Student: An aspartate on a loop stands out at this site, with the nanobody's CDR1 gathered around it. The target is a transcriptional regulator from Collinsella, possibly just one domain.

Target: MAFTETLKAVMDAKNLRSVDITSDEITAPYLSRLLKGKVKEPTWQKALVIINSLDMTVDEFCDLEAKLNAKHDSTTQDKEE

Starting nanobody: QVQLVESGGGLVQAGGSLRLSCAVSGRTSIVKILGWFRQAPGKEREFVAGIEVVLGTTYVADSAKGRFTISRDNAKNSVYLQMDSLKPEDTALYYCAAMARLLGVDPYSPRDYDYWGQGTQVTVSS

A model of the two together, with the target as the first chain:
Amino acid sequence: MAFTETLKAVMDAKNLRSVDITSDEITAPYLSRLLKGKVKEPTWQKALVIINSLDMTVDEFCDLEAKLNAKHDSTTQDKEE
Amino acid sequence: QVQLVESGGGLVQAGGSLRLSCAVSGRTSIVKILGWFRQAPGKEREFVAGIEVVLGTTYVADSAKGRFTISRDNAKNSVYLQMDSLKPEDTALYYCAAMARLLGVDPYSPRDYDYWGQGTQVTVSS
């Protein structure tokens, strides 16, 4: 899932935890299901709230998503360690 | 909002190695690109190396290619510059810098970096 994969990459790179993202609109149970891949895609409003909690613009998040998809079309060996 | 503290500078003989560290603190989630710059007396500040926080894409100046390696430890919010095969020409004050934007920026340009450390001195004797 492109959104969830990008979300995980940003959380890992910025050392963010689930508690840093949860809010009244993004509940802990919802975020858990999203990160486990049990939610196909968030609604537009939930996506905007999540992206804002990452200190990113929508354009920046989408750019990262596109670049991650391009990297996954090739060997990804060097991303580990 | 973002504080950068460099360390690891010092005096080293030509051909030697040093590893510089930059600890990033404060509102670190806004940081999109981290870079190393250097400035020798009487010269303009010059780009050395940079790294994108999320994707890990690196940029290295021609003068440093093959000798310097930039890396980042996300868990420690730290960025490193491994400097090998040091030359007297590498003598400079080395700065860590952070950019809060990802799009419409030039990683090689000091003007696009929003936050700067105070620098750590590297002196390479012949």

What surrounds that aspartate?

Tutor: Numbering each chain sequentially, it is target D55, met by binder R27, S29, I30 and K32. CDR2 lies against helical target residues including A13 and L64, while CDR3 covers the acidic D59, E60 and D63. All structures and outcomes here are computed predictions about the interface, not measurements. Each mutant is built on the incumbent, the best design so far, and compared with it.

Student: Binder V54 packs against target A9, V10, A13 and L64. Binder L55 touches target L64, K67 and L68, with a backbone hydrogen bond to K71. If I introduce V54M/L55E, does predicted binding go down?

Tutor: Yes, it drops. The nanobody sits differently, with M54 against target W44 and V58 and E55 lacking a steady partner. A longer side chain and a new charge may suit the original greasy patch poorly, but their effects can't be separated.

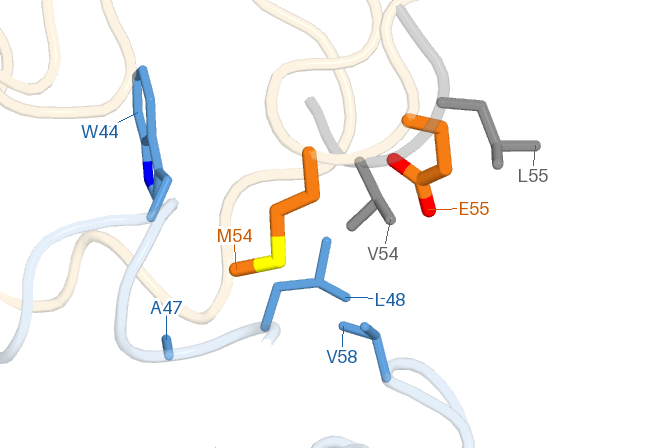
V54M/L55E near target W44, A47, L48 and V58, with the old binder overlaid on the new pose; old side chains are gray, new ones orange and target residues blue. The close-ups each come from a single predicted structure, whose polar contacts are dashed; the text goes by what most predictions agree on, which may be fewer bonds.

Student: Binder L103 rests on target D59, E60 and D63. Verdict on L103G?

Tutor: Detrimental, by prediction. G103 makes no steady contact, and hydrogen bonds from binder K32 and L102 to target D55 and E60 disappear. Leucine's bulk probably helps seat the surrounding loops.

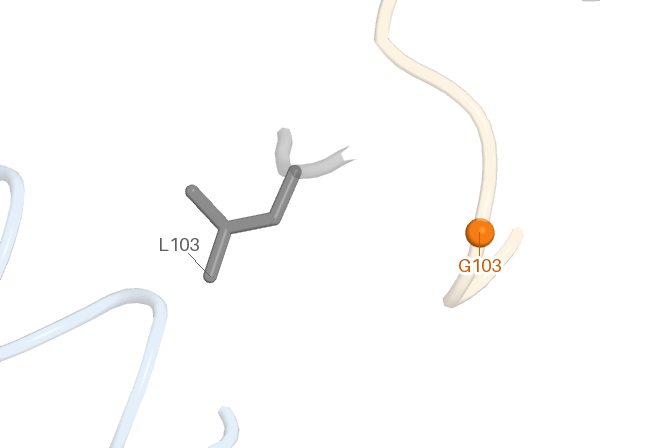
L103G, with the old binder overlaid on the new pose and no target residue near enough to draw.

Student: Those neighbours of binder L103 are all acidic. True or false: L103R would boost predicted affinity.

Tutor: False; it is expected to fall, and no reliable pose emerges. Exposed acids are already well solvated by water, so an opposite charge need not repay the loss of leucine's packing.

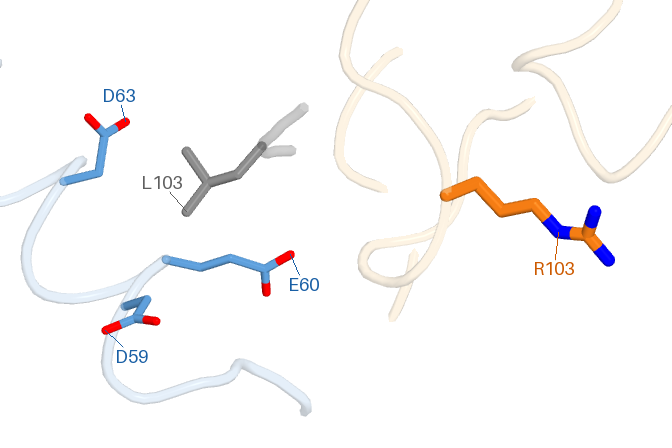
L103R overlaid on the earlier pose, beside target D59, E60 and D63.

Student: Binder S29 hydrogen-bonds to target D55 and, through its backbone, K14. Binder V54 sits on the patch around target V10. Is S29T/V54A a gain or a loss?

Tutor: Seemingly a large loss, with the model unsure where the binder goes. Threonine might crowd the loop, or alanine might underfill the patch; either could be responsible.

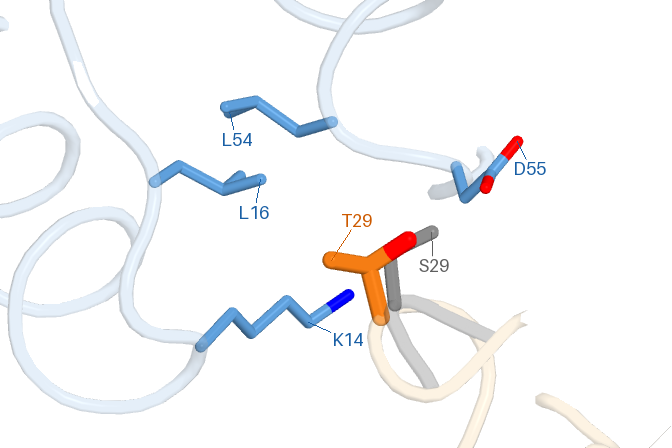
S29T overlaid on the earlier pose, beside target K14, L16, L54 and D55.

Student: Binder I30 leans on target D55. Binder K32 bonds to that residue's backbone and forms a salt bridge with target E60, close to the positive K14. Is my colleague right that I30Y/K32R binds more poorly?

Tutor: Yes, much more poorly in the prediction, with no dependable pose. Both side chains grow, so crowding is plausible, but neither can be singled out.

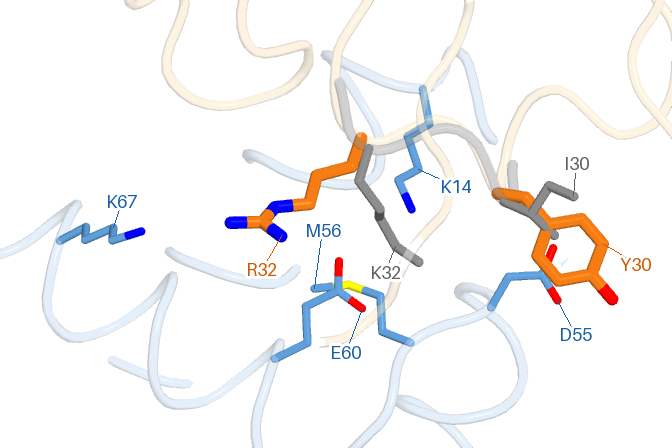
I30Y/K32R with target K14, D55, M56, E60 and K67.

Student: Binder L103 still lies on the target's acidic cluster. If we swap in L103K, does the binder hold on any differently?

Tutor: Yes, its predicted hold is far weaker, and its placement becomes uncertain. Together with arginine, this suggests that compact packing matters more here than complementary charge.

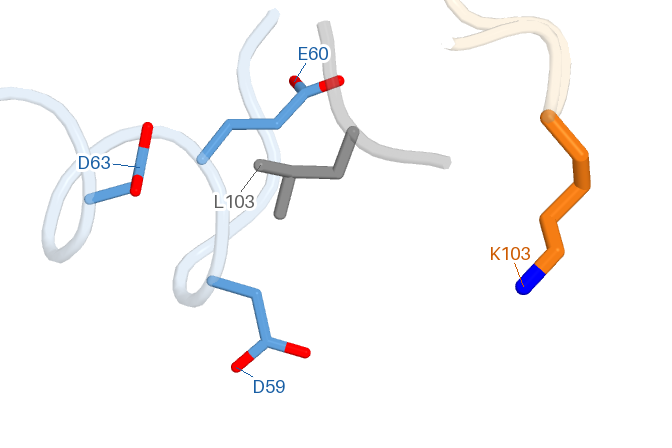
L103K overlaid on the earlier pose, beside target D59, E60 and D63.

Student: Binder P107, in CDR3, has no steady target contact. If I introduce P107E, does binding go down?

Tutor: No, the prediction holds steady, and the incumbent stays. E107 finds no partner either, which probably explains the tolerance, although binder V53 slips off target A13.

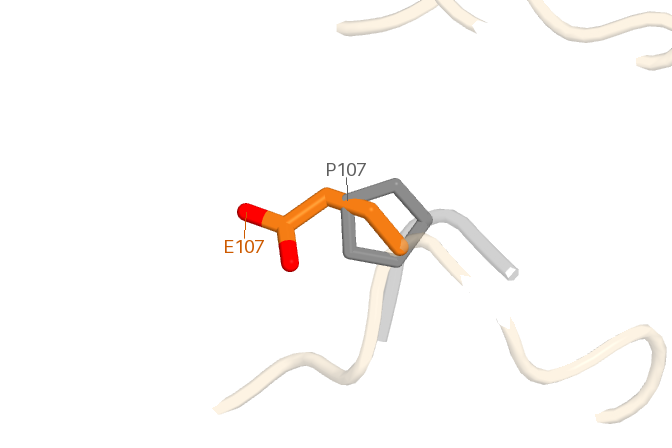
P107E, with no target residue near enough to draw.

Student: Binder L102 packs against target E60 and L64, and its backbone hydrogen-bonds to E60. Verdict on L102Y?

Tutor: Predicted to be neutral, so leucine stays. Y102 keeps the E60 contacts, packs on target D63 and hydrogen-bonds to D63 and K67, but leaves L64. The polar gains may just offset the lost hydrophobic contact.

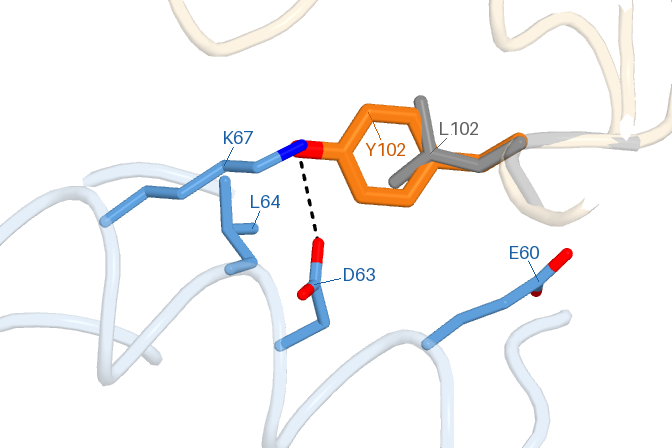
L102Y with target E60, D63, L64 and K67.

Student: Binder V53 touches target A13. True or false: V53I would boost affinity.

Tutor: True, modelled affinity rises, and this mutant becomes the incumbent. I53 now packs against target K14. Its extra carbon plausibly reaches the nonpolar stem of that lysine.

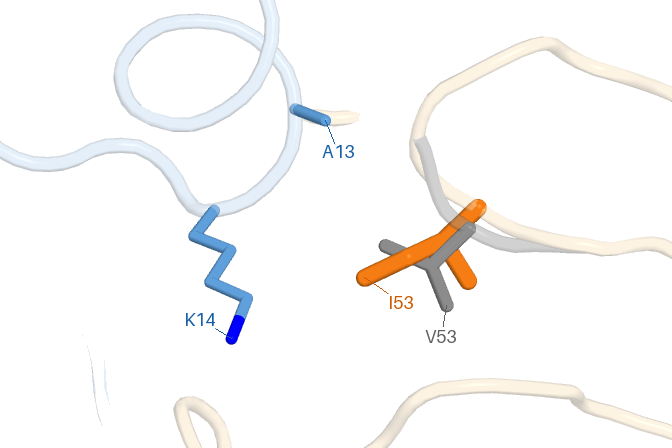
V53I with target A13 and K14.

Student: Binder G56 has no steady partner, while binder L103 covers target D59, E60 and D63. Is G56S/L103F a gain or a loss?

Tutor: A predicted loss. S56 finds no partner, F103 touches the same acids, and binder K32 loses the packing it has against target M56 in the incumbent. The ring may shift the fit, or serine may restrict CDR2; the contacts don't settle it.

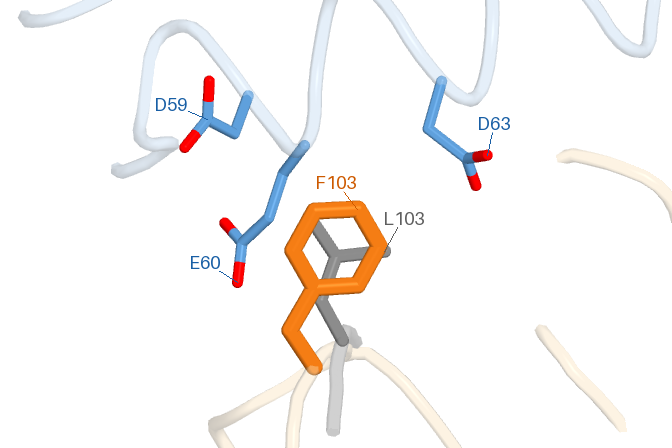
L103F with target D59, E60 and D63.

Student: Binder L55 lies along target L64, K67 and L68, its backbone bonded to K71. My colleague expects L55I to bind more poorly than the incumbent. Is that so?

Tutor: Yes, the computed drop is large. No trustworthy pose comes out, so there are no contacts to explain why such a modest change fares so badly in this design.

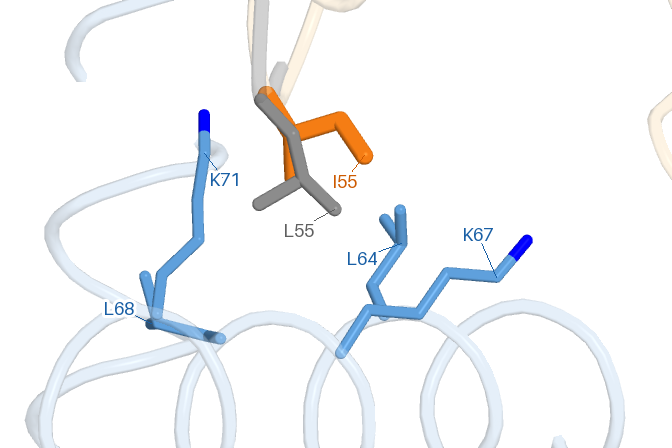
L55I overlaid on the earlier pose, beside target L64, K67, L68 and K71.

Student: Binder K32 touches target D55, M56 and E60, and sits near target K14. If we swap in K32F, does the hold change?

Tutor: Yes, it is predicted to hold on better, so V53I/K32F is the incumbent. F32 packs against target M56 and E60. Elsewhere, binder I53 gains contact with target A13, and framework N74 hydrogen-bonds to target D12. Removing the repulsion with K14 and laying a ring on methionine apparently outweigh the lost salt bridge and hydrogen bond.

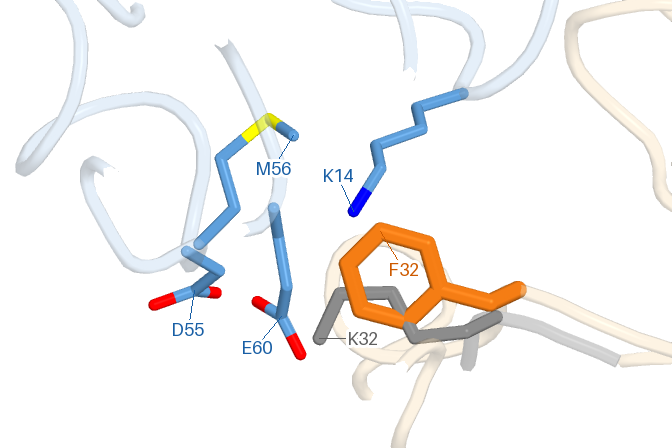
K32F with target K14, D55, M56 and E60.

Student: Binder I53 now rests on target A13. If I introduce I53M, does binding go down?

Tutor: Yes, the prediction drops sharply. M53 only grazes A13, and binder L102 loses its backbone bond to target E60. This spot seems to prefer a stiff, branched side chain to a long, flexible one.

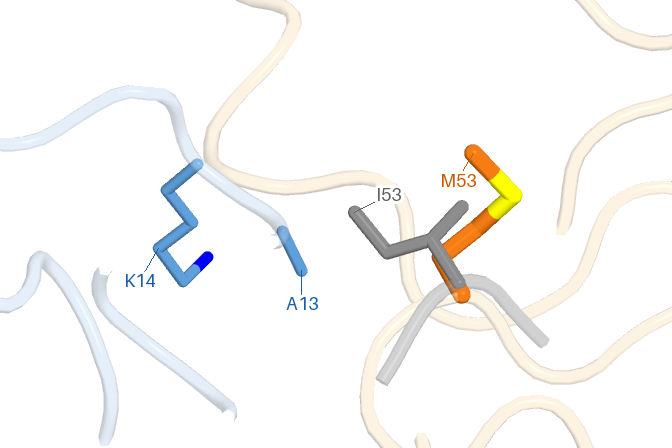
I53M with target A13 and K14.

Student: Binder F32 packs against target M56 and E60. Verdict on F32Y?

Tutor: Detrimental, as modelled. Y32 keeps that packing, adds target K14, and hydrogen-bonds to K14, E60 and the D55 backbone. The contacts alone don't explain the decline. Perhaps those bonds fail to repay the cost of stripping water from the polar groups.

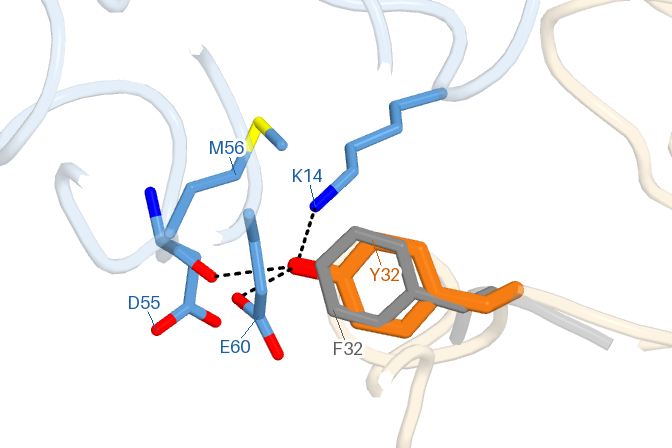
F32Y with target K14, D55, M56 and E60.

Student: Binder V54 covers target A9, V10, A13 and L64, and binder L102 meets target E60 and L64. True or false: V54E/L102S would boost affinity.

Tutor: False; predicted affinity plunges, and no convincing pose remains. Both mutations put polar groups where hydrophobic ones meet target L64, a likely cause, though their shares are unknown.

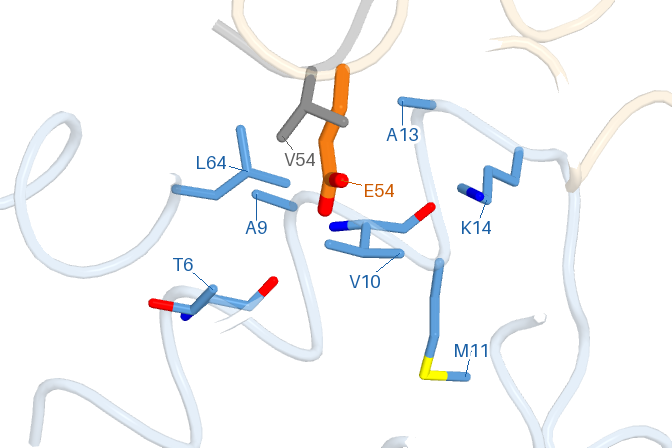
V54E overlaid on the earlier pose, beside target T6, A9, V10, M11, A13, K14 and L64.

Student: Binder I30 leans on target D55, and binder L55 touches target L64, K67, L68 and K71. Is I30L/L55I a gain or a loss?

Tutor: A predicted gain, making this the incumbent. Both new residues keep their predecessors' contacts. Binder T28 also hydrogen-bonds to the backbone of target K14, binder S29 packs on target L16, and binder F32 reaches K14, suggesting that CDR1 settles more closely. L55I alone fares very badly before K32F, so its effect seems to depend on context. I30L never appears alone, and neither mutation can take the credit.

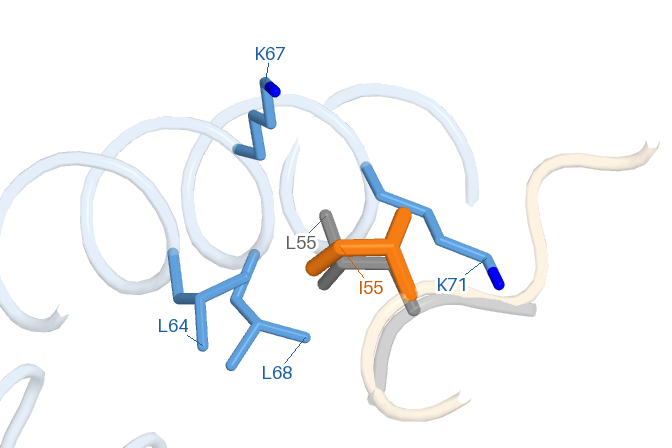
L55I with target L64, K67, L68 and K71.

Student: Which design is best overall?

Tutor: The one carrying I30L/K32F/V53I/L55I. It is predicted to bind far better than the starting nanobody, with a confidently modelled interface.

Final nanobody: QVQLVESGGGLVQAGGSLRLSCAVSGRTSLVFILGWFRQAPGKEREFVAGIEIVIGTTYVADSAKGRFTISRDNAKNSVYLQMDSLKPEDTALYYCAAMARLLGVDPYSPRDYDYWGQGTQVTVSS

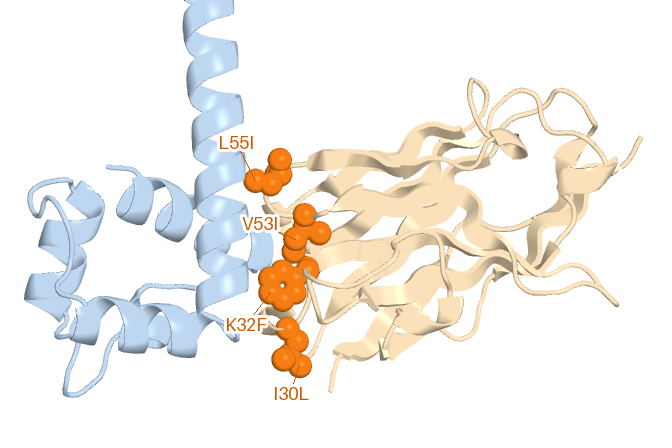
The whole final complex, with the target pale blue, the binder pale orange and side chains that differ from the start as orange spheres.

Student: What does this target want from a binder?

Tutor: The predictions favor closely fitted hydrophobic side chains bordered by polar contacts. In CDR2, that means branched residues: I53 on target A13, V54 on the patch formed by target A9, V10, A13 and L64, and I55 along target L64, K67 and L68, though that isoleucine is favored only in the final combination.

In CDR1, they favor phenylalanine at binder 32, against target K14, M56 and E60, over lysine or tyrosine. Binder R27, S29 and L30 surround target D55, while framework R72 and N74 hydrogen-bond to target A13 and D12. These contacts remain in the best design, but their individual worth is untested.

In CDR3, leucine is favored at binder 103 despite its acidic neighbours, and binder 102 accepts leucine or tyrosine, both keeping the backbone bond to target E60.

The predictions argue against glycine or a positive charge at binder 103, methionine at 53 and, less certainly, replacing V54, which only changes alongside another mutation. They also caution against assuming that an extra hydrogen bond or an opposite charge will improve the fit.